Mutations in a minibinder against a halobacterial output domain

The binder covers a surface made of a helix, an exposed β-strand and the loop between them. The target is a Halobacterial output domain-containing protein from Halobacteria, and the binder is a 74-residue minibinder. The structures are computed, and every gain, loss or tie described here is likewise an estimate, not a measurement.

Target sequence: MTDPPDDEIVHRTLETDREQPVVQIAEVVAELEGKSHEQLTTTYEHLDHVLEYLFTTPPVPEAQVEITFSYEGYRITVEQDGSAQFVKT

Starting binder: SLLYVNGRPVRWRIILEIVDGDGNVAEYIELFKASYSLDDVFEEAYKMLKRALEFVEARPGRPFAVTLTIDNLN

The two are predicted to dock like this:
């Protein structure tokens, strides 16, 4: 059995000065799936808070933070500068 | 929206890992949560992120890498 060919990483940069980071993530996932983002759940209040916190209060350069989670069939890693990696699962 | 496996809440694992500048694991915490709501899991993740930043702030001048991971266990 061969590994699936769909393990490629899609890199996108989220706008750290734009509101509602979960809406931004939904827009990327919808683009990757060829769907309207309105078909995806975007009302994750606490995920918005986590990502906003990640973007707006980064510790000094001696502390670097990333978060990895699953959303709508994707494994997503987000860094403090808005760099995000999307892997279809 | 609510997440189910056979009528039961999805099981989640939240992992906080803090690695120091020498590559040693300074902190490793696993938290398990059964929840119908992924957003409830993100509430716990937020608390763990705040804990991680308090850890770092208490140790000024030292580099750390903080990784927060949320896994579906089903």
């Amino acid at each position: 059995m061969t590994d699936p060919p769909d393990d490629e990483i899609v890199h996108r940069t989220l706008e750290t000065d734009r509101e509602q980071p979960v809406v931004q993530i939904a827009e990327v996932v919808a683009e990757l799936e060829g769907k309207s983002h309105e078909q995806l759940t975007t009302t994750y209040e606490h995920l918005d808070h986590v990502l906003e916190y990640l973007f707006t209060t980064p510790p000094v350069p001696e502390a670097q933070v990333e978060i990895t989670f699953s959303y709508e069939g994707y494994r997503i890693t987000v860094e403090q500068d808005g760099s995000a990696q999307f892997v279809k699962t | 929206s609510l997440l189910y496996v056979n009528g039961r809440p999805v099981r989640w694992r939240i992992i906080l890992e803090i690695v120091d500048g020498d590559g040693n694991v300074a902190e490793y915490i696993e938290l398990f949560k059964a929840s119908y709501s992924l957003d409830d899991v993100f509430e716990e993740a937020y608390k763990m992120l705040k804990r991680a930043l308090e850890f770092v702030e208490a140790r000024p001048g030292r580099p750390f890498a903080v990784t927060l991971t949320i896994d579906n266990l089903n």

The binder's helix lies along the target's helix, from His46 to Tyr53, while its third strand pairs with the target's strand around Gln64, Glu66 and Thr68. All mutations are in the binder, and each mutant is built on and compared with the baseline, the best design so far.

We begin with Glu43→Arg + Leu53→Met + Glu57→Arg, all in the helix. Neither glutamate has a steady partner, and Leu53 rests against the target's Tyr53 and Pro59. With these mutations applied, predicted binding is enhanced, and all three enter the baseline. Arg43 now lies against target His46, Met53 meets target Tyr53 and Val65, and Arg57 grazes target Tyr53, Thr57 and Pro58. Trading glutamates for arginines may suit this acidic target, but the credit cannot be divided among the mutations.

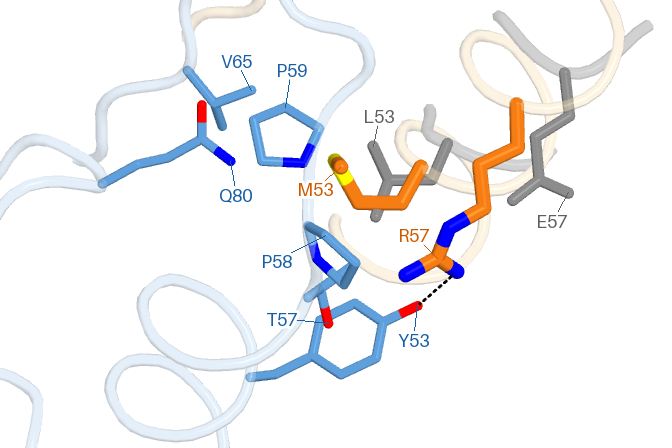
Leu53→Met and Glu57→Arg near target Tyr53, Thr57, Pro58, Pro59 and Val65, with old side chains gray, new ones orange and target residues blue. In every panel, a dashed line is a polar contact in that particular model; the description keeps to bonds found in a majority of the models.

Thr67→Ser trims a strand residue that leans on the target's Glu66. Modelled binding holds, and the baseline stays. Serine only brushes Glu66, so the threonine methyl seems to contribute little.

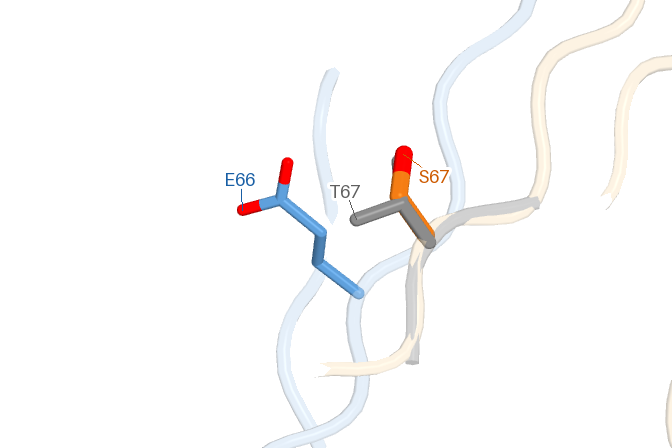
Thr67→Ser beside target Glu66.

In Ser1→Trp + Lys50→Phe + Pro63→His, the original serine grazes target Tyr44, the lysine lies against target Tyr53, and the loop proline sits on target Glu62. Provided all three are present, the binder's hold is expected to loosen greatly. Trp1 finds no steady partner and Phe50 hardly reaches Tyr53, although His63 keeps the Glu62 contact and hydrogen-bonds to its backbone. Poorer packing on Tyr53 or the loss of proline's rigidity could be responsible.

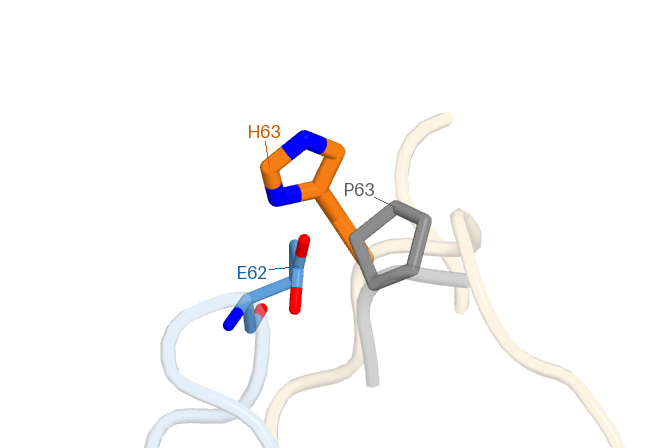
Pro63→His beside target Glu62.

Lys50→Arg changes only the helix lysine that lies against target Tyr53. The model suggests that this leaves affinity where it was, so lysine stays. Arginine rests on the same ring, as one might expect of another long, positive side chain.

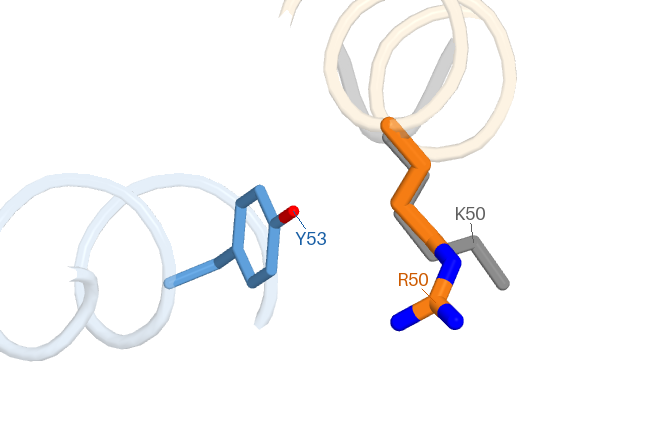
Lys50→Arg beside target Tyr53.

Next is Asp39→Asn + Leu49→Phe + Gly61→Gln. Asp39 sits where the target's helix begins, hydrogen-bonding to the backbone of Glu45, His46 and Leu47 and to the His46 side chain. Leu49 meets target Val50 and Tyr53, and the loop residue Gly61 skims target Glu62. Carrying these mutations, the design is predicted to be a much weaker binder than the baseline. Asn39 keeps only its packing and backbone bond with His46, Phe49 leaves Tyr53 and reaches target Leu54, Val65 and Ile67, and Gln61 has no steady partner. A carboxylate suits the free backbone NH groups at the start of a helix, so its loss is a plausible cause, as is crowding by the phenylalanine.

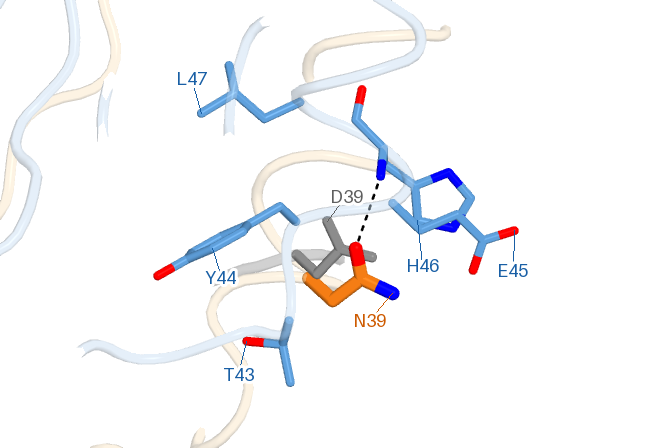
Asp39→Asn beside target Tyr44, Glu45, His46 and Leu47.

Arg57→Leu replaces the arginine that lightly touches target Tyr53, Thr57 and Pro58. The mutant's computed binding parallels the baseline, which is kept. Leucine merely grazes target Val60, so a positive charge here appears dispensable.

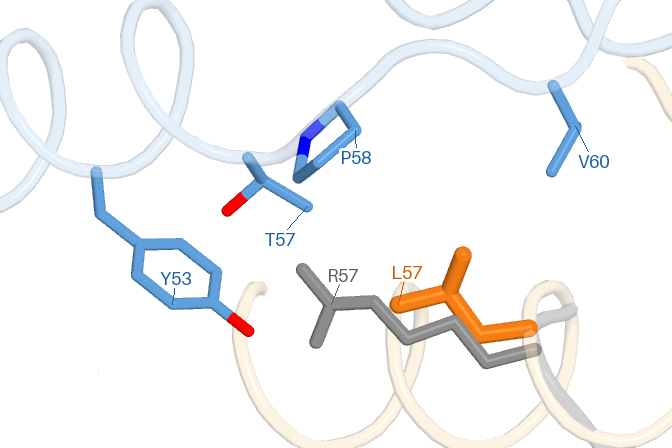
Arg57→Leu near target Tyr53, Thr57, Pro58 and Val60.

Leu68→Met alters a strand residue that packs against target Ile67 and forms backbone hydrogen bonds with target Glu66 and Thr68. With it applied, predicted binding is maintained, and leucine stays. Methionine preserves these contacts, probably because it is flexible, hydrophobic and similar in size.

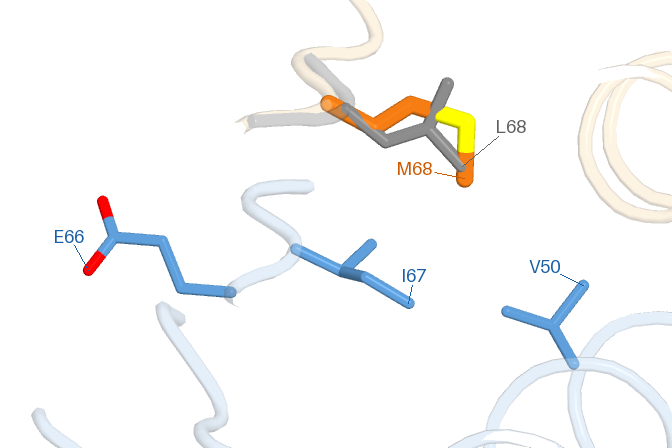
Leu68→Met near target Val50, Glu66 and Ile67.

Ser1→Lys + Asp39→Ala + Leu68→Tyr combines changes to the serine near target Tyr44, the aspartate at the start of the target's helix and the leucine on target Ile67. Modelled binding worsens sharply. Lys1 has no steady partner, and Ala39 touches target His46 without any of the aspartate's hydrogen bonds. Tyr68 keeps its strand contacts and adds target Val50, while the binder's Phe42, Arg43 and Met53 each lose packing. The missing hydrogen bonds and the bulkier ring are both suspects.

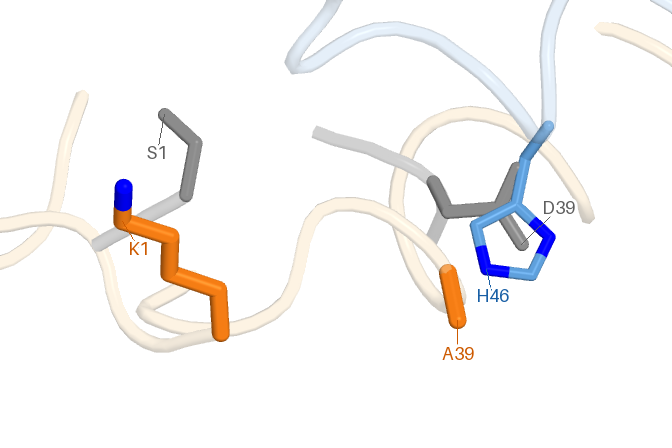
Asp39→Ala and Ser1→Lys, with target His46 drawn and the old binder laid onto the new pose.

Lys50→Val puts a short, branched side chain in place of the lysine on target Tyr53. With valine present, the binder's hold is expected to stay about the same, and the baseline is unchanged. Valine still meets the ring, which suggests that neither charge nor length is essential here.

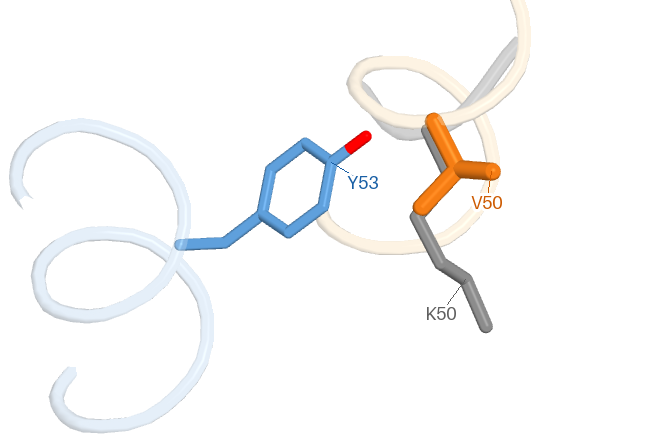
Lys50→Val beside target Tyr53.

In Phe42→Leu + Met53→Tyr + Phe64→Leu, the original Phe42 packs against target His46, Leu47 and Phe69, and Met53 against target Tyr53 and Val65. Phe64 pairs through its backbone with target Glu62 and Gln64. The model suggests that these mutations leave affinity far lower than before. Leu42 loses Phe69 and Leu64 loses the bond to Glu62, while the new tyrosine spreads onto target Thr57, Pro58 and Pro59. That ring may crowd the loop and disturb the nearby strand pairing, though no single mutation can be blamed.

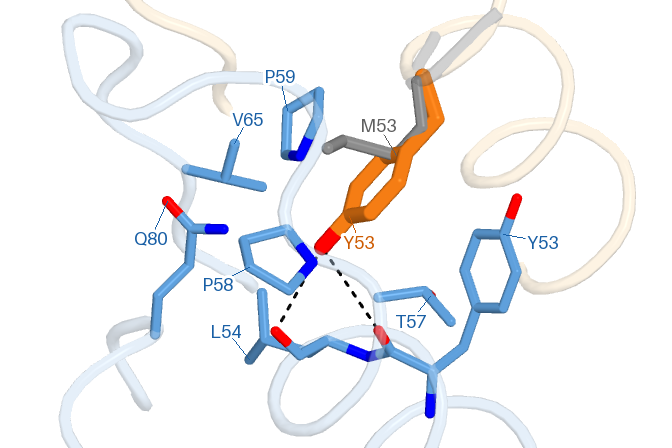
Met53→Tyr among target Tyr53, Thr57, Pro58, Pro59 and Val65.

Leu49→Lys brings a charge to the helix position that contacts target Val50 and Tyr53. Carrying it, the design is probably a far weaker binder than the baseline, and the model cannot place it on the target with confidence. New contacts therefore cannot be read, but burying a charge against this hydrophobic patch is the likely cost.

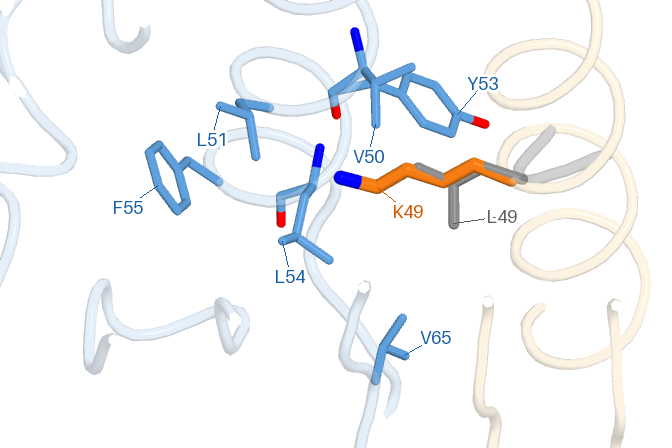
Leu49→Lys near target Val50, Tyr53, Leu54 and Val65, with the mutant laid onto the earlier design's pose.

Phe64→Asn swaps the ring for a small amide on the residue that pairs with target Glu62 and Gln64. The mutant's predicted binding matches the baseline, which stays. The backbone hydrogen bonds survive, so this position seems to work mainly through its main chain.

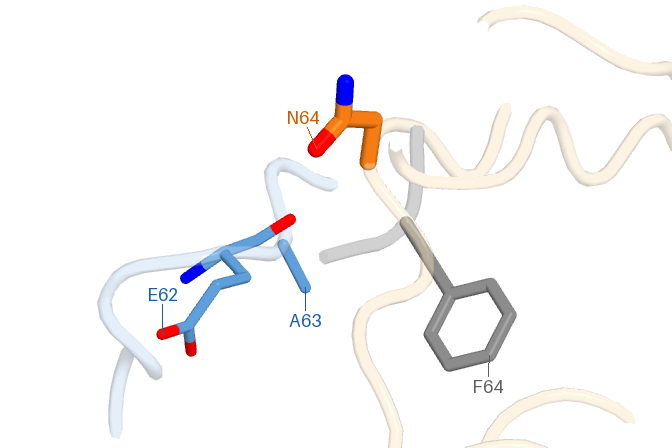
Phe64→Asn near target Glu62 and Ala63.

Arg43→Lys + Pro60→Arg + Leu68→Arg changes the arginine on target His46, a loop proline with no steady partner, and the leucine on target Ile67. With these applied, computed binding is greatly reduced, and no reliable binding mode emerges. Arg68 would put a charge against a hydrophobic neighbour, which makes it a natural suspect, but the other mutations may contribute.

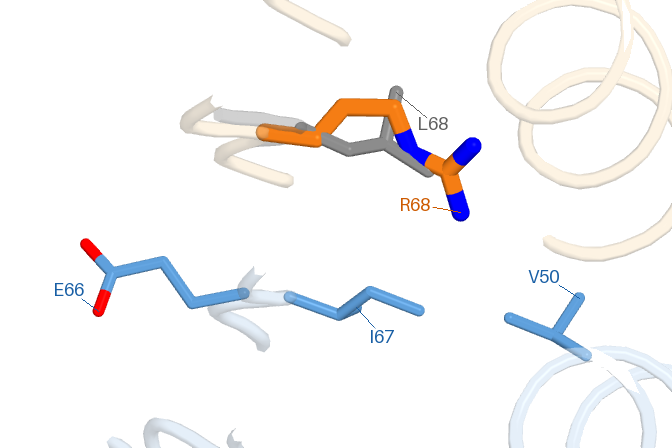
Leu68→Arg near target Val50, Glu66 and Ile67.

Ile29→Thr lies in the binder's second strand, where the isoleucine makes no steady contact with the target. Predicted binding improves, and this mutant becomes the baseline. Threonine has no steady partner either. The binder's Phe42 gains target Tyr44 and its Asp39 loses a backbone bond to target Leu47, but the same shifts occur in several neutral mutants. The contacts do not explain this gain.

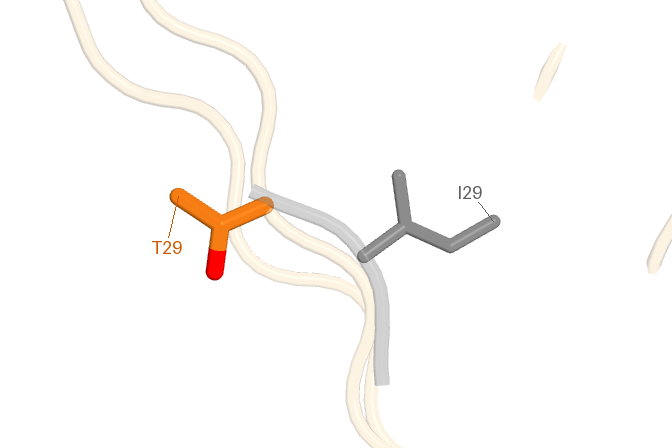
Ile29→Thr, with the old binder laid onto the new pose and no target residue close enough to draw.

In Ile15→Thr + Phe42→Tyr + Arg62→Glu, the first-strand isoleucine has no steady partner, Phe42 meets target Tyr44, His46, Leu47 and Phe69, and the loop arginine grazes target Glu62. Provided all three are present, the binder's hold is expected to remain much the same, so none is adopted. Tyr42 keeps its partners except Phe69, and the other two positions stay peripheral. Unless the effects cancel, the site accepts either aromatic ring.

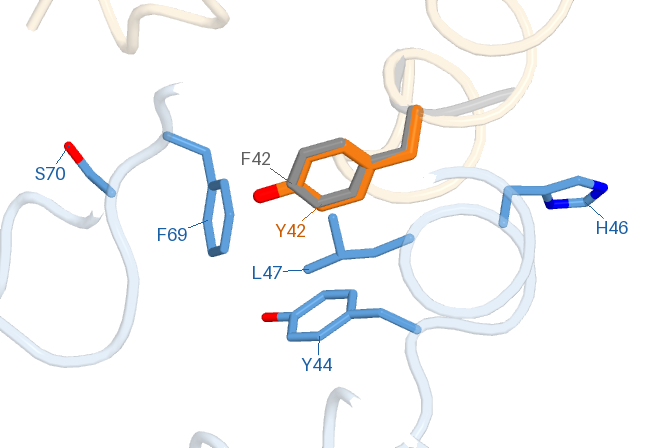
Phe42→Tyr among target Tyr44, His46, Leu47 and Phe69.

Tyr46→Trp enlarges the helix residue lying across target His49, Val50 and Tyr53. The model suggests that affinity stays level, and tyrosine is retained. Tryptophan gives up Tyr53 but picks up target His46, apparently an even trade.

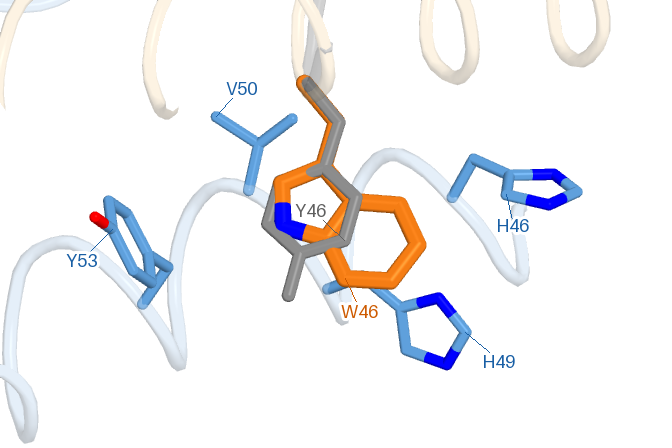
Tyr46→Trp near target His46, His49, Val50 and Tyr53.

Val56→Ala shortens a helix residue that lightly touches target Val60 and Ala63. Carrying it, the design is probably a weaker binder than the baseline. Alanine still grazes Val60 but no longer reaches Ala63. Valine may fill useful space at this edge, or support the binder's own fold.

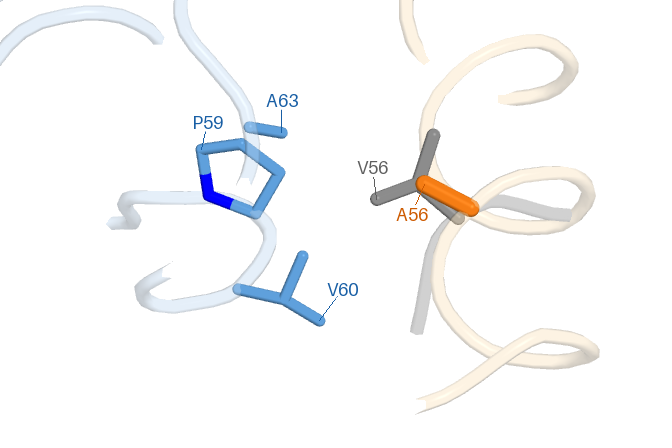
Val56→Ala near target Pro59, Val60 and Ala63.

Leu68→Tyr, now on its own, replaces the leucine that sits on target Ile67 and pairs with target Glu66 and Thr68. The mutant's predicted binding falls far below the baseline. Tyrosine keeps all these contacts, so they do not explain the loss. Since methionine is tolerated, a rigid, bulky ring with a hydroxyl may simply fit poorly. This mutation could also account for the drop with Ser1→Lys + Asp39→Ala + Leu68→Tyr, which leaves the cost of losing Asp39 unsettled.

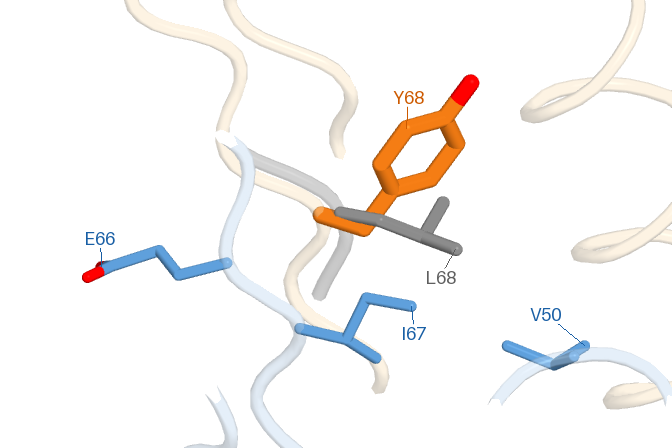
Leu68→Tyr near target Val50, Glu66 and Ile67.

The best design overall carries Ile29→Thr + Glu43→Arg + Leu53→Met + Glu57→Arg and is predicted to bind better than the starting binder. Its interface is modelled with confidence, and in it Arg57 hydrogen-bonds to target Tyr53 and the backbone of target Thr57.

Final binder: SLLYVNGRPVRWRIILEIVDGDGNVAEYTELFKASYSLDDVFREAYKMLKRAMEFVRARPGRPFAVTLTIDNLN

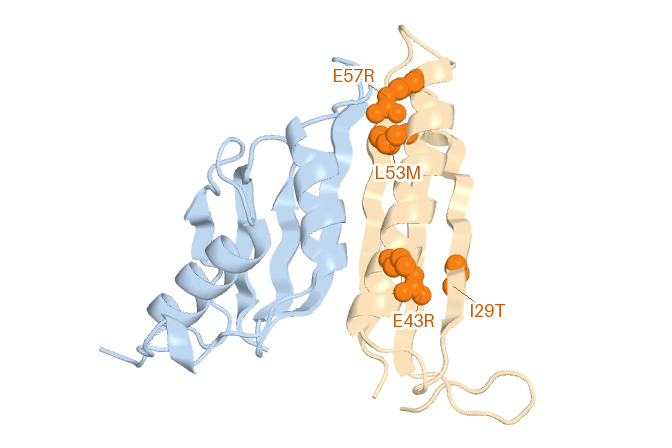
The whole final complex, with the target pale blue, the binder pale orange and side chains that differ from the start as orange spheres.

For this target, the predictions favor a paired strand beside a helix with a hydrophobic face. Binder residues 64, 66, 68 and 70 supply backbone bonds to target Gln64, Glu66 and Thr68, and Asp71 forms a salt bridge with target Arg75. The clearest side-chain preferences are leucine or methionine at binder position 68, against target Ile67, leucine at 49, against target Tyr53, and valine over alanine at 56.

Along the binder's helix, the models also support aromatic rings at 42 and 46, methionine at 53, and aspartate at 39 to cap the target's helix, although positions 39 and 53 are never tested alone. The arginines at 43 and 57 belong to a favorable combination, and threonine at 29 helps for reasons the contacts do not show. Binder positions 50, 57, 64 and 67 accept the single substitutions tried. What the predictions most clearly advise against is lysine at 49, tyrosine at 68 and, by inference, other charged or oversized side chains in that hydrophobic seam.